The starting design was an 82-residue helical minibinder that lay with its first and fourth helices against RlpA, an endolytic peptidoglycan transglycosylase from Pseudomonadota. All structures here were predicted, and every verdict on binding was computed from them rather than measured.

Target sequence: MRIYFLLAAFIFLGACSTQSSSPKLGSSGQASWYGAYHHGKKTASGERFNQNALTAAHRTLAFGTRVKVTNTLNNKSVTVRINDRGPYSKGRVIDLSRAAASKIDMIQNGVVPVRLQVLR

Starting binder sequence: MEELAEAIHEFSRTGETEELREVAEEVLRRTPLSERERRLVRQLIRAIREYERLGGEDEAIYSRINHLVGQLTVVIDERFAQ

Computed backbone of the complex, before any changes:
């Protein structure tokens, strides 16, 4: 009788902390970028791609979502607005506009590892 | 080079390598390329062929394909940036 309520209290207390909230940071993976060839073409949102705007393609985030993208090779970051879909190639999580890629010094790399953080 | 830019975009959209290889092979045959462009396109074709030969499951080769696509993105942007 007394034993079961002690176990329940201990387990609940240990699990209740911010564990489930904290791990919901953005995903990690590889980023690439796109630029001049695509400039002026329609994105999945219907907005025309502007290589000079701070925008990106993401598989699932709602259009208009703001994301902080950190290049993990140099710890530089840029905030982008999602206006396009993709990439779906394995290991890639985001494709940046040329301007966004320039802000984190990834132009010449073409592909870099990144960490994403969805902003509120 | 427009065809290759489109094929790279489609590869980004689908993750599928076969059409990218086919377009790259055609571009190599019929498009005037710089030495650097030609080398990268040849490397991409070789990497995709090896990926296919090994059953289309090798993660290390797929990662190399992504990096070669990234290098081609740089070269293509230079060509279209005027």

Helix 1 ran past target Y37 and H38 to a target loop containing Y88, S89, K90 and R92. Helix 4 stretched from that loop to target W33, A36 and R98, while helix 3 contributed a hydrogen bond to target K90.

The first step made V74D and D77V in helix 4. V74 had rested against target Q108, while D77 had touched target W33, hydrogen-bonded to the backbone of target A36 and formed a salt bridge with target R98. Computed binding went down sharply, and the variant could not be placed reliably. Either adding charge at a packing site or removing the carboxylate could have been responsible.

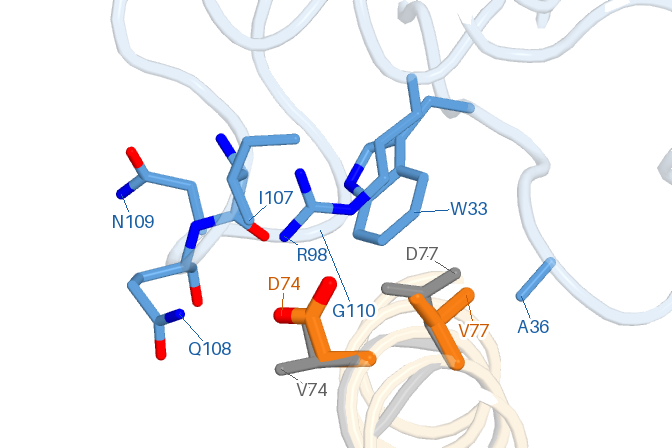
D77V and V74D laid onto the earlier pose near target W33, A36, R98 and Q108, with old side chains gray, new ones orange and target residues blue. Each close-up shows one of several predicted models, with close polar atoms joined by dashes; the description keeps to bonds found in a majority of the models.

The second step combined E10Q in helix 1 with S63D in helix 4. E10 had no consistent partner, and S63 only grazed target Q30. The pair was predicted to be beneficial and was carried forward. D63 hydrogen-bonded to target Q30, plausibly because a carboxylate accepts well from an amide, although E10Q may also have contributed. Binder E6 lost its packing against target Y37.

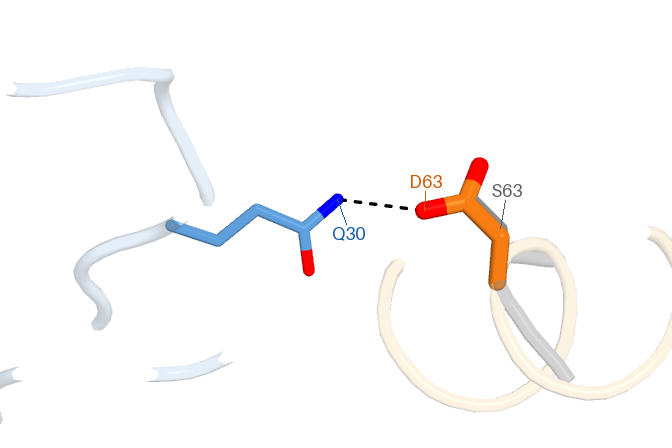
S63D beside target Q30.

Next came S12P, Y51F and H67M. In helix 1, S12 had paired backbone to backbone with target Y88 and hydrogen-bonded to target R92. Y51 supplied the helix 3 bond to target K90, and H67 in helix 4 leaned on target V111. The prediction was strongly deleterious, with no dependable binding arrangement. Proline lacks a backbone NH and phenylalanine lacks a hydroxyl, so lost hydrogen bonds were a likely cause.

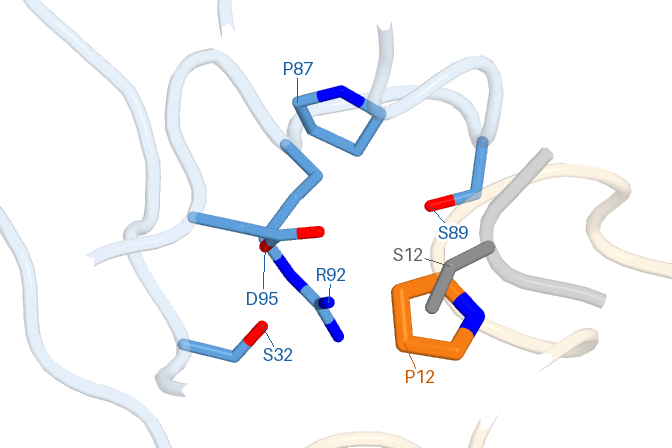
S12P near target S89, R92 and D95.

Step four paired Q71T, at a helix 4 position then without a regular partner, with D77I, at the aspartate joining target W33, A36 and R98. Computed binding fell far below that of the best design so far. No convincing complex emerged, perhaps because isoleucine, like valine, cannot make aspartate's polar interactions.

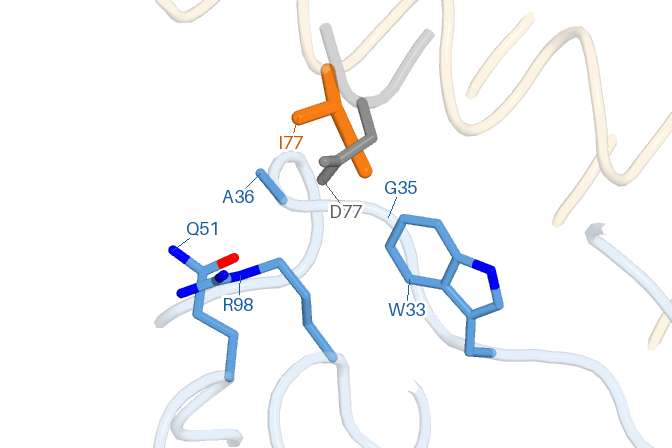
D77I with target W33, A36 and R98.

In step five, G15T changed a loop glycine that skimmed target Y88 and S89. Alongside it, Y62Q changed a helix 4 tyrosine that lay against target S89 and K90 and bonded to the latter's backbone. Together they were predicted to be highly deleterious. T15 met target Y88, but Q62 kept only its packing with target K90, and binder Y51 and N66 lost their respective bonds to target K90 and S89. The aromatic ring may have supported this whole patch.

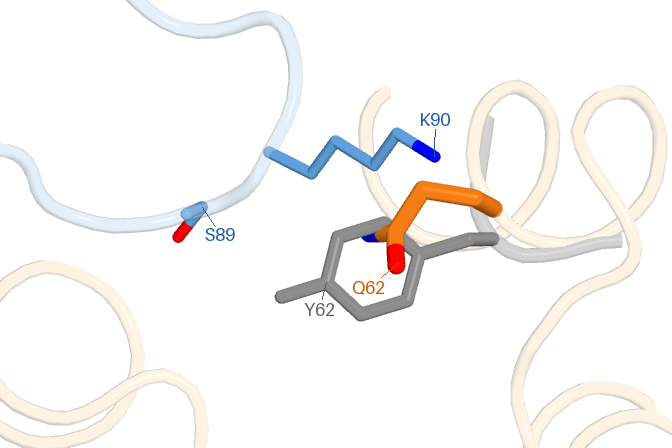
Y62Q against target S89 and K90.

Step six introduced H9Y, E16K and V75L. H9 in helix 1 had touched and hydrogen-bonded to target H38, whereas E16 in the loop and V75 in helix 4 had no lasting contacts. Computed binding went up, making this the best design so far. Y9 lay against target H38 without the hydrogen bond, K16 and L75 remained unengaged, and binder S12 gained a bond to target D95. These contacts did not reveal which mutation helped.

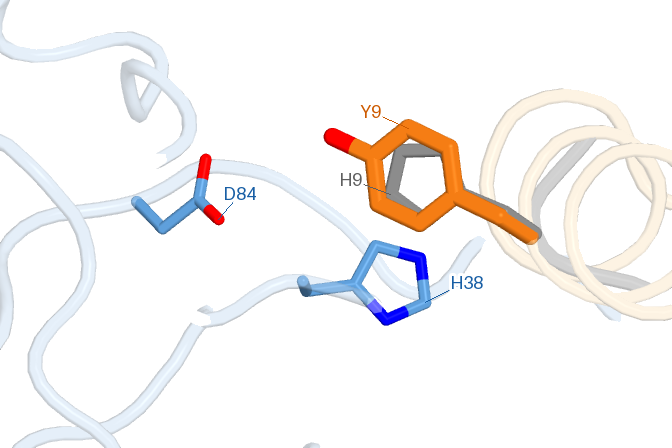
H9Y near target H38 and D84.

The seventh step tried E6Y in helix 1 and G70Q in helix 4. E6 had brushed target Y37, and G70 had brushed target G110 and V111. Predicted binding dropped steeply, and the binder's position became uncertain. Glycine may have let helix 4 approach more closely than a side chain would allow.

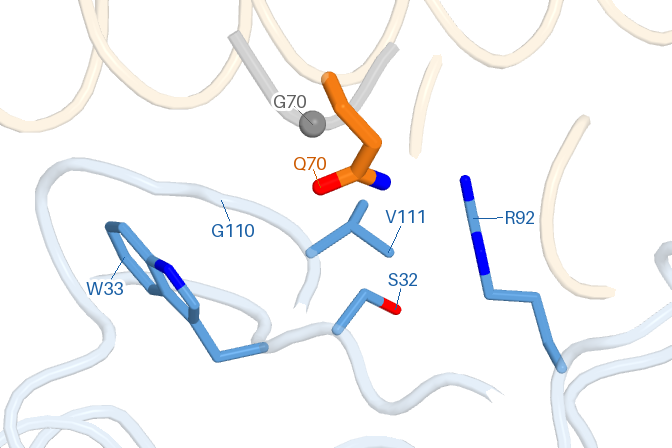
G70Q among target S32, G110 and V111.

Y9L, T17V and D77A followed. Y9 had rested on target H38, T17 in helix 2 had no regular partner, and D77 still held target W33, A36 and R98. This set was predicted to be strongly deleterious. L9 and A77 kept the packing, but the polar bonds at position 77 vanished, as did the contacts of binder Q71 with target N109 and binder F80 with target A36. A new salt bridge from binder E6 to target K41 apparently could not compensate.

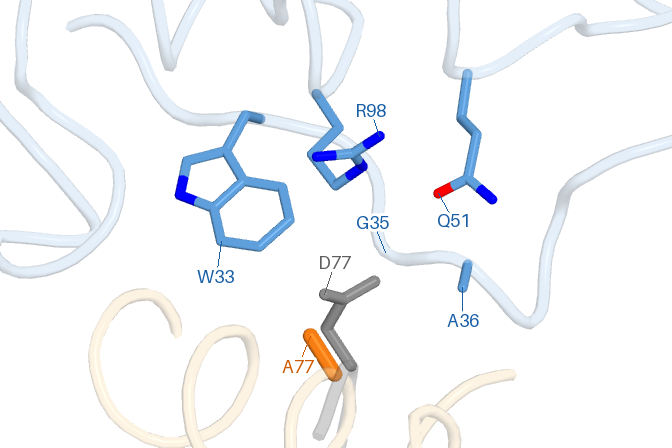
D77A facing target W33, A36 and R98.

Step nine made E6L, Y9H and G70F. Y9 had contacted target H38, while E6 lightly touched target Y37 and G70 skirted target G110 and V111. A large loss of computed binding resulted, with no trustworthy placement. Crowding at position 70 was again a reasonable explanation, given the bulk of a phenyl ring.

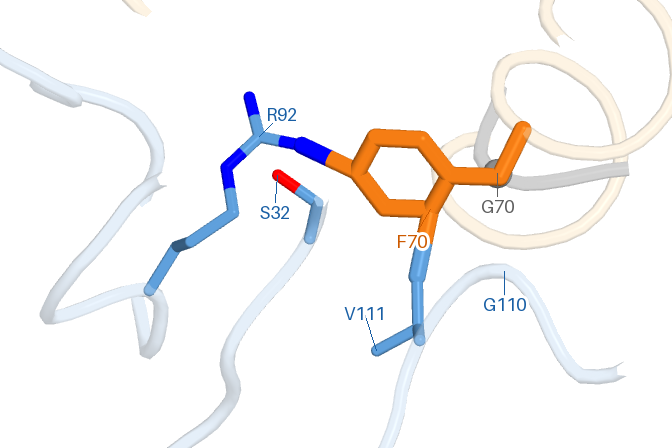
G70F near target S32, G110 and V111.

The tenth step joined S12D to F80Y. S12 had bonded to target R92, D95 and the Y88 backbone, and F80 in helix 4 had covered target A36 and Y37. Computed binding went down. D12 kept the backbone bond and formed a salt bridge with target R92, but sat close to the negative charge of target D95, so repulsion may have offset the gain. Y80 also lost touch with target A36.

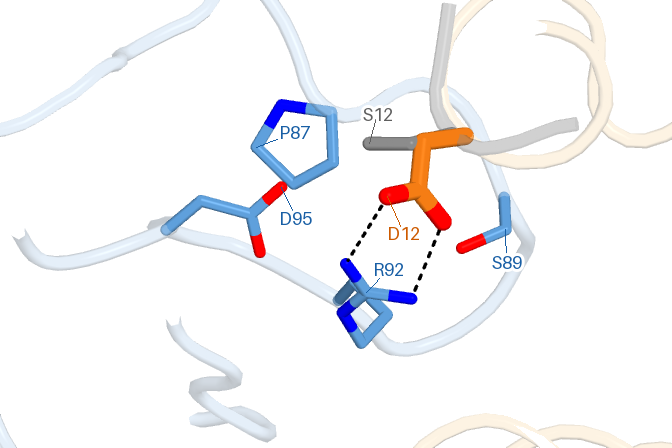
S12D beside target R92 and D95.

Step eleven tested Y9H, at the ring touching target H38, with R46E, at a helix 3 site lacking a stable contact. The combination was predicted to be neutral and was not retained. H9 both touched and hydrogen-bonded to target H38, suggesting that either ring could serve here.

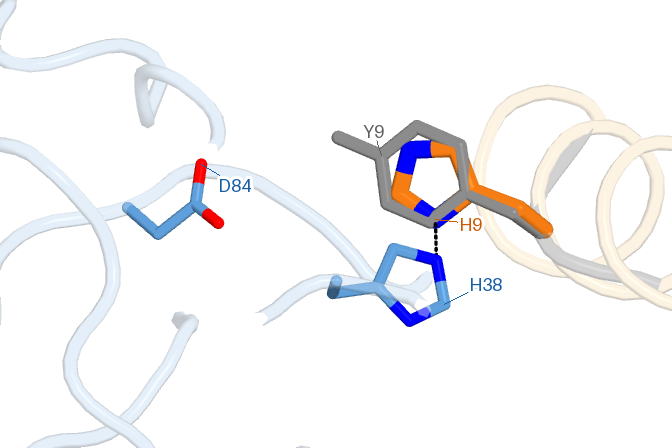
Y9H with target H38 and D84.

In step twelve, E6L and G15P replaced residues in glancing contact, the first with target Y37 and the second with target Y88 and S89. Computed binding stayed about level, and the best design so far was unchanged. L6 remained peripheral, while P15 settled against target Y88 and S89. Binder S12 lost its bond to target R92, possibly cancelling the value of that packing.

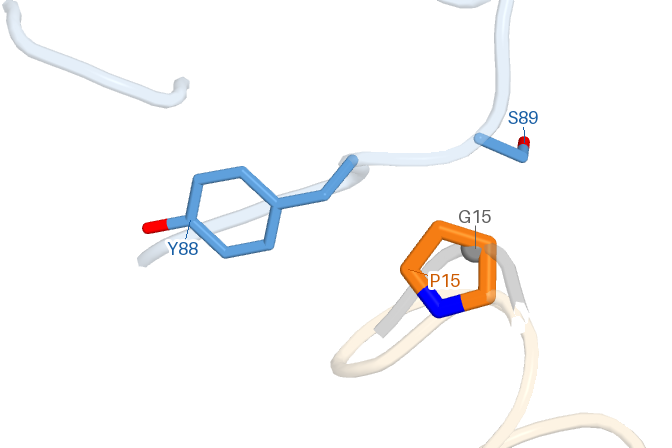
G15P next to target Y88 and S89.

Step thirteen brought together Y9H, R13M and E19R. Y9 had lain on target H38, R13 in helix 1 had only just reached target D84, R85 and Y88, and E19 in helix 2 had no persistent partner. The trio was predicted to be beneficial and was adopted. H9 kept the contact with target H38 and M13 nestled against target Y88, although binder S12 lost its bond to target D95. Methionine's flexible, nonpolar chain suits an aromatic face, which offered a likely reason, but R13M was not tested alone.

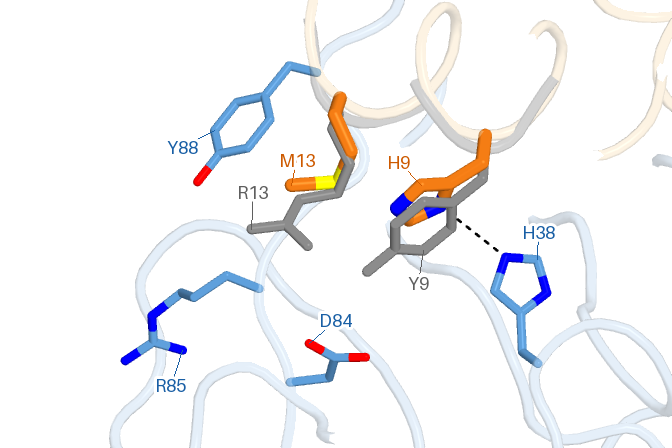
R13M and Y9H near target H38, D84, R85 and Y88.

The next mutations were M13Y, H67W and V74M, at residues resting on target Y88, V111 and Q108, respectively. Computed binding went down markedly. Y13 and M74 kept their partners, but W67 made no sustained contact, and binder Y51 and D63 lost their respective bonds to target K90 and Q30. The larger side chains may have shifted how the binder sat.

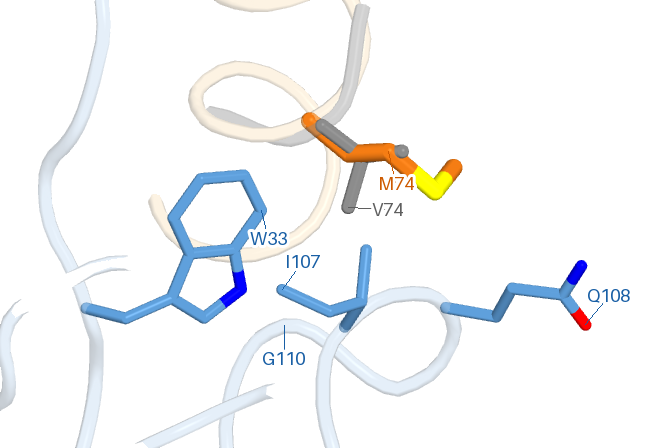
V74M among target W33, I107 and Q108.

Step fifteen comprised H9L, D63S and D77S. H9 had touched target H38, D63 had bonded to target Q30, and D77 had engaged target W33, A36 and R98. The modelled effect was severely deleterious. L9 and S63 preserved their contacts, and binder H67 gained a bond to target Q30, but S77 retained only target W33. The missing salt bridge and backbone bond were the likeliest cause.

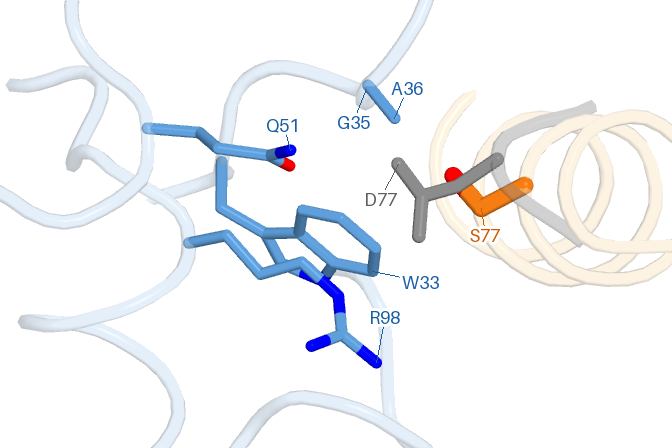
D77S near target W33, A36 and R98.

Step sixteen made E6K, F11V and G56A. In helix 1, E6 had hydrogen-bonded to target Y37 and F11 had pressed against target S89, while loop residue G56 grazed target K90. Predicted binding fell heavily. K6 scarcely reached target Y37, V11 bonded to target S89 through its own backbone, and A56 stayed marginal. Binder S12 and N66 both lost contact with target R92, and N66 its bond to target S89, suggesting a loosened hold on that loop.

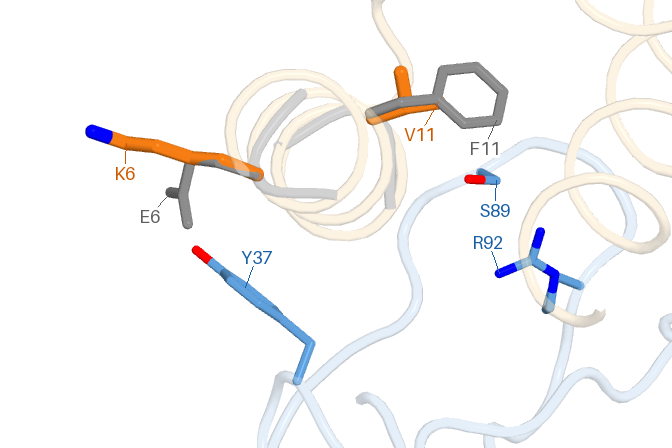
F11V and E6K with target Y37, S89 and R92.

E2Y, N66Y and Q71T made up step seventeen. E2 in helix 1 had touched target Y37. In helix 4, N66 had lain against target R92 and bonded to target S89 and the K90 backbone, while Q71 bonded to the backbones of target Q108 and N109. The set was predicted to be very deleterious and gave no reliable complex. Tyrosine was perhaps too large for asparagine's site, and threonine too short to replace glutamine.

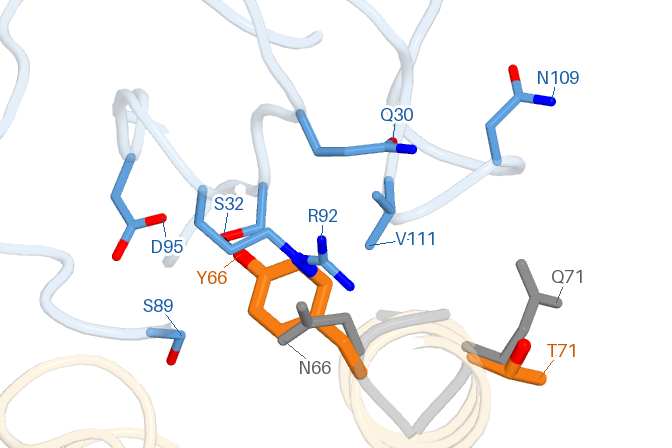
N66Y and Q71T near target S89, R92 and N109.

Step eighteen tried A5V, G70S and D77E. A5 in helix 1 had sat against target Y37, G70 had skimmed target S32, G110 and V111, and D77 had its usual partners. Computed binding went far down, leaving the placement unresolved. Glutamate kept the charge, so its extra length may have mattered, but added bulk at position 5 or 70 could equally explain the loss.

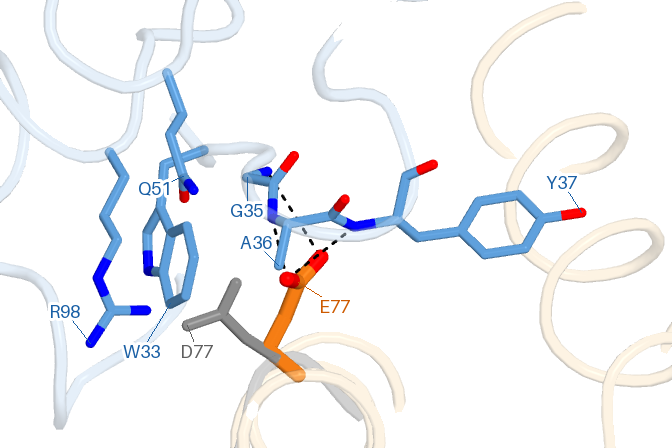
D77E beside target W33, A36 and R98.

Step nineteen combined E6D, T14R and H67R. E6 had bonded to target Y37, T14 in helix 1 had brushed target Y88, and H67 had leaned on target V111. The prediction was strongly deleterious. D6 still bonded to target Y37, and binder S12 gained a backbone bond to target S89, but neither arginine found a stable partner. Binder N66 also lost its contacts with target S89 and R92, hinting that helix 4 had been disturbed.

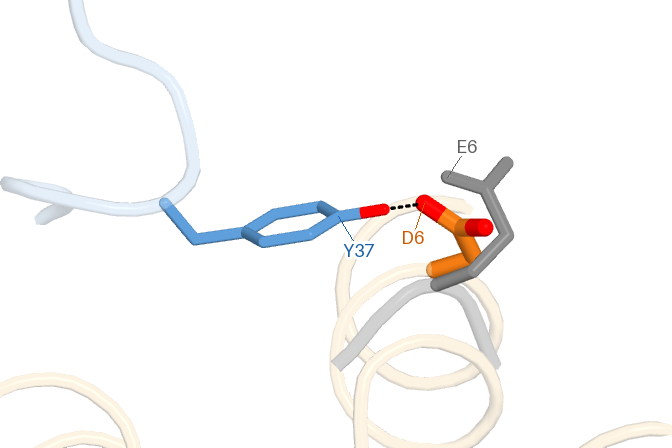
E6D next to target Y37.

The best design overall came from step thirteen and carried E10Q, R13M, E16K, E19R, S63D and V75L, with position 9 back at histidine. Its interface was confidently predicted, and its computed binding was far better than that of the starting design.

Final binder sequence: MEELAEAIHQFSMTGKTERLREVAEEVLRRTPLSERERRLVRQLIRAIREYERLGGEDEAIYDRINHLVGQLTVLIDERFAQ

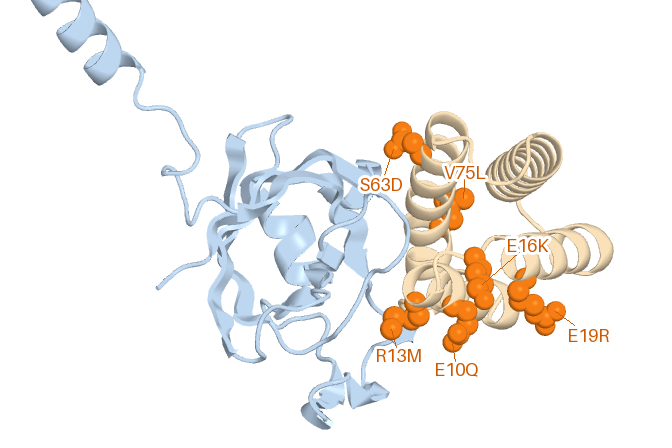
The whole final complex, with the target pale blue, the binder pale orange and side chains that differ from the start as orange spheres.

Because mutations always came in groups, preferences at single positions remained inferences. The predictions most consistently favored aspartate at binder position 77, where it met target W33, A36 and R98. Along the same helix they favored glycine at 70, histidine at 67 against target V111, valine at 74 against target Q108, and aspartate at 63 bonding to target Q30. The target loop from Y88 to R92 was best served by the binder's small hydrogen-bonding S12 and N66, aromatic F11, Y51 and Y62, and nonpolar M13. Position 9 accepted histidine or tyrosine against target H38. The predictions argued against replacing D77, adding a side chain at 70, enlarging 66 or 67, or placing proline or a negative charge at 12.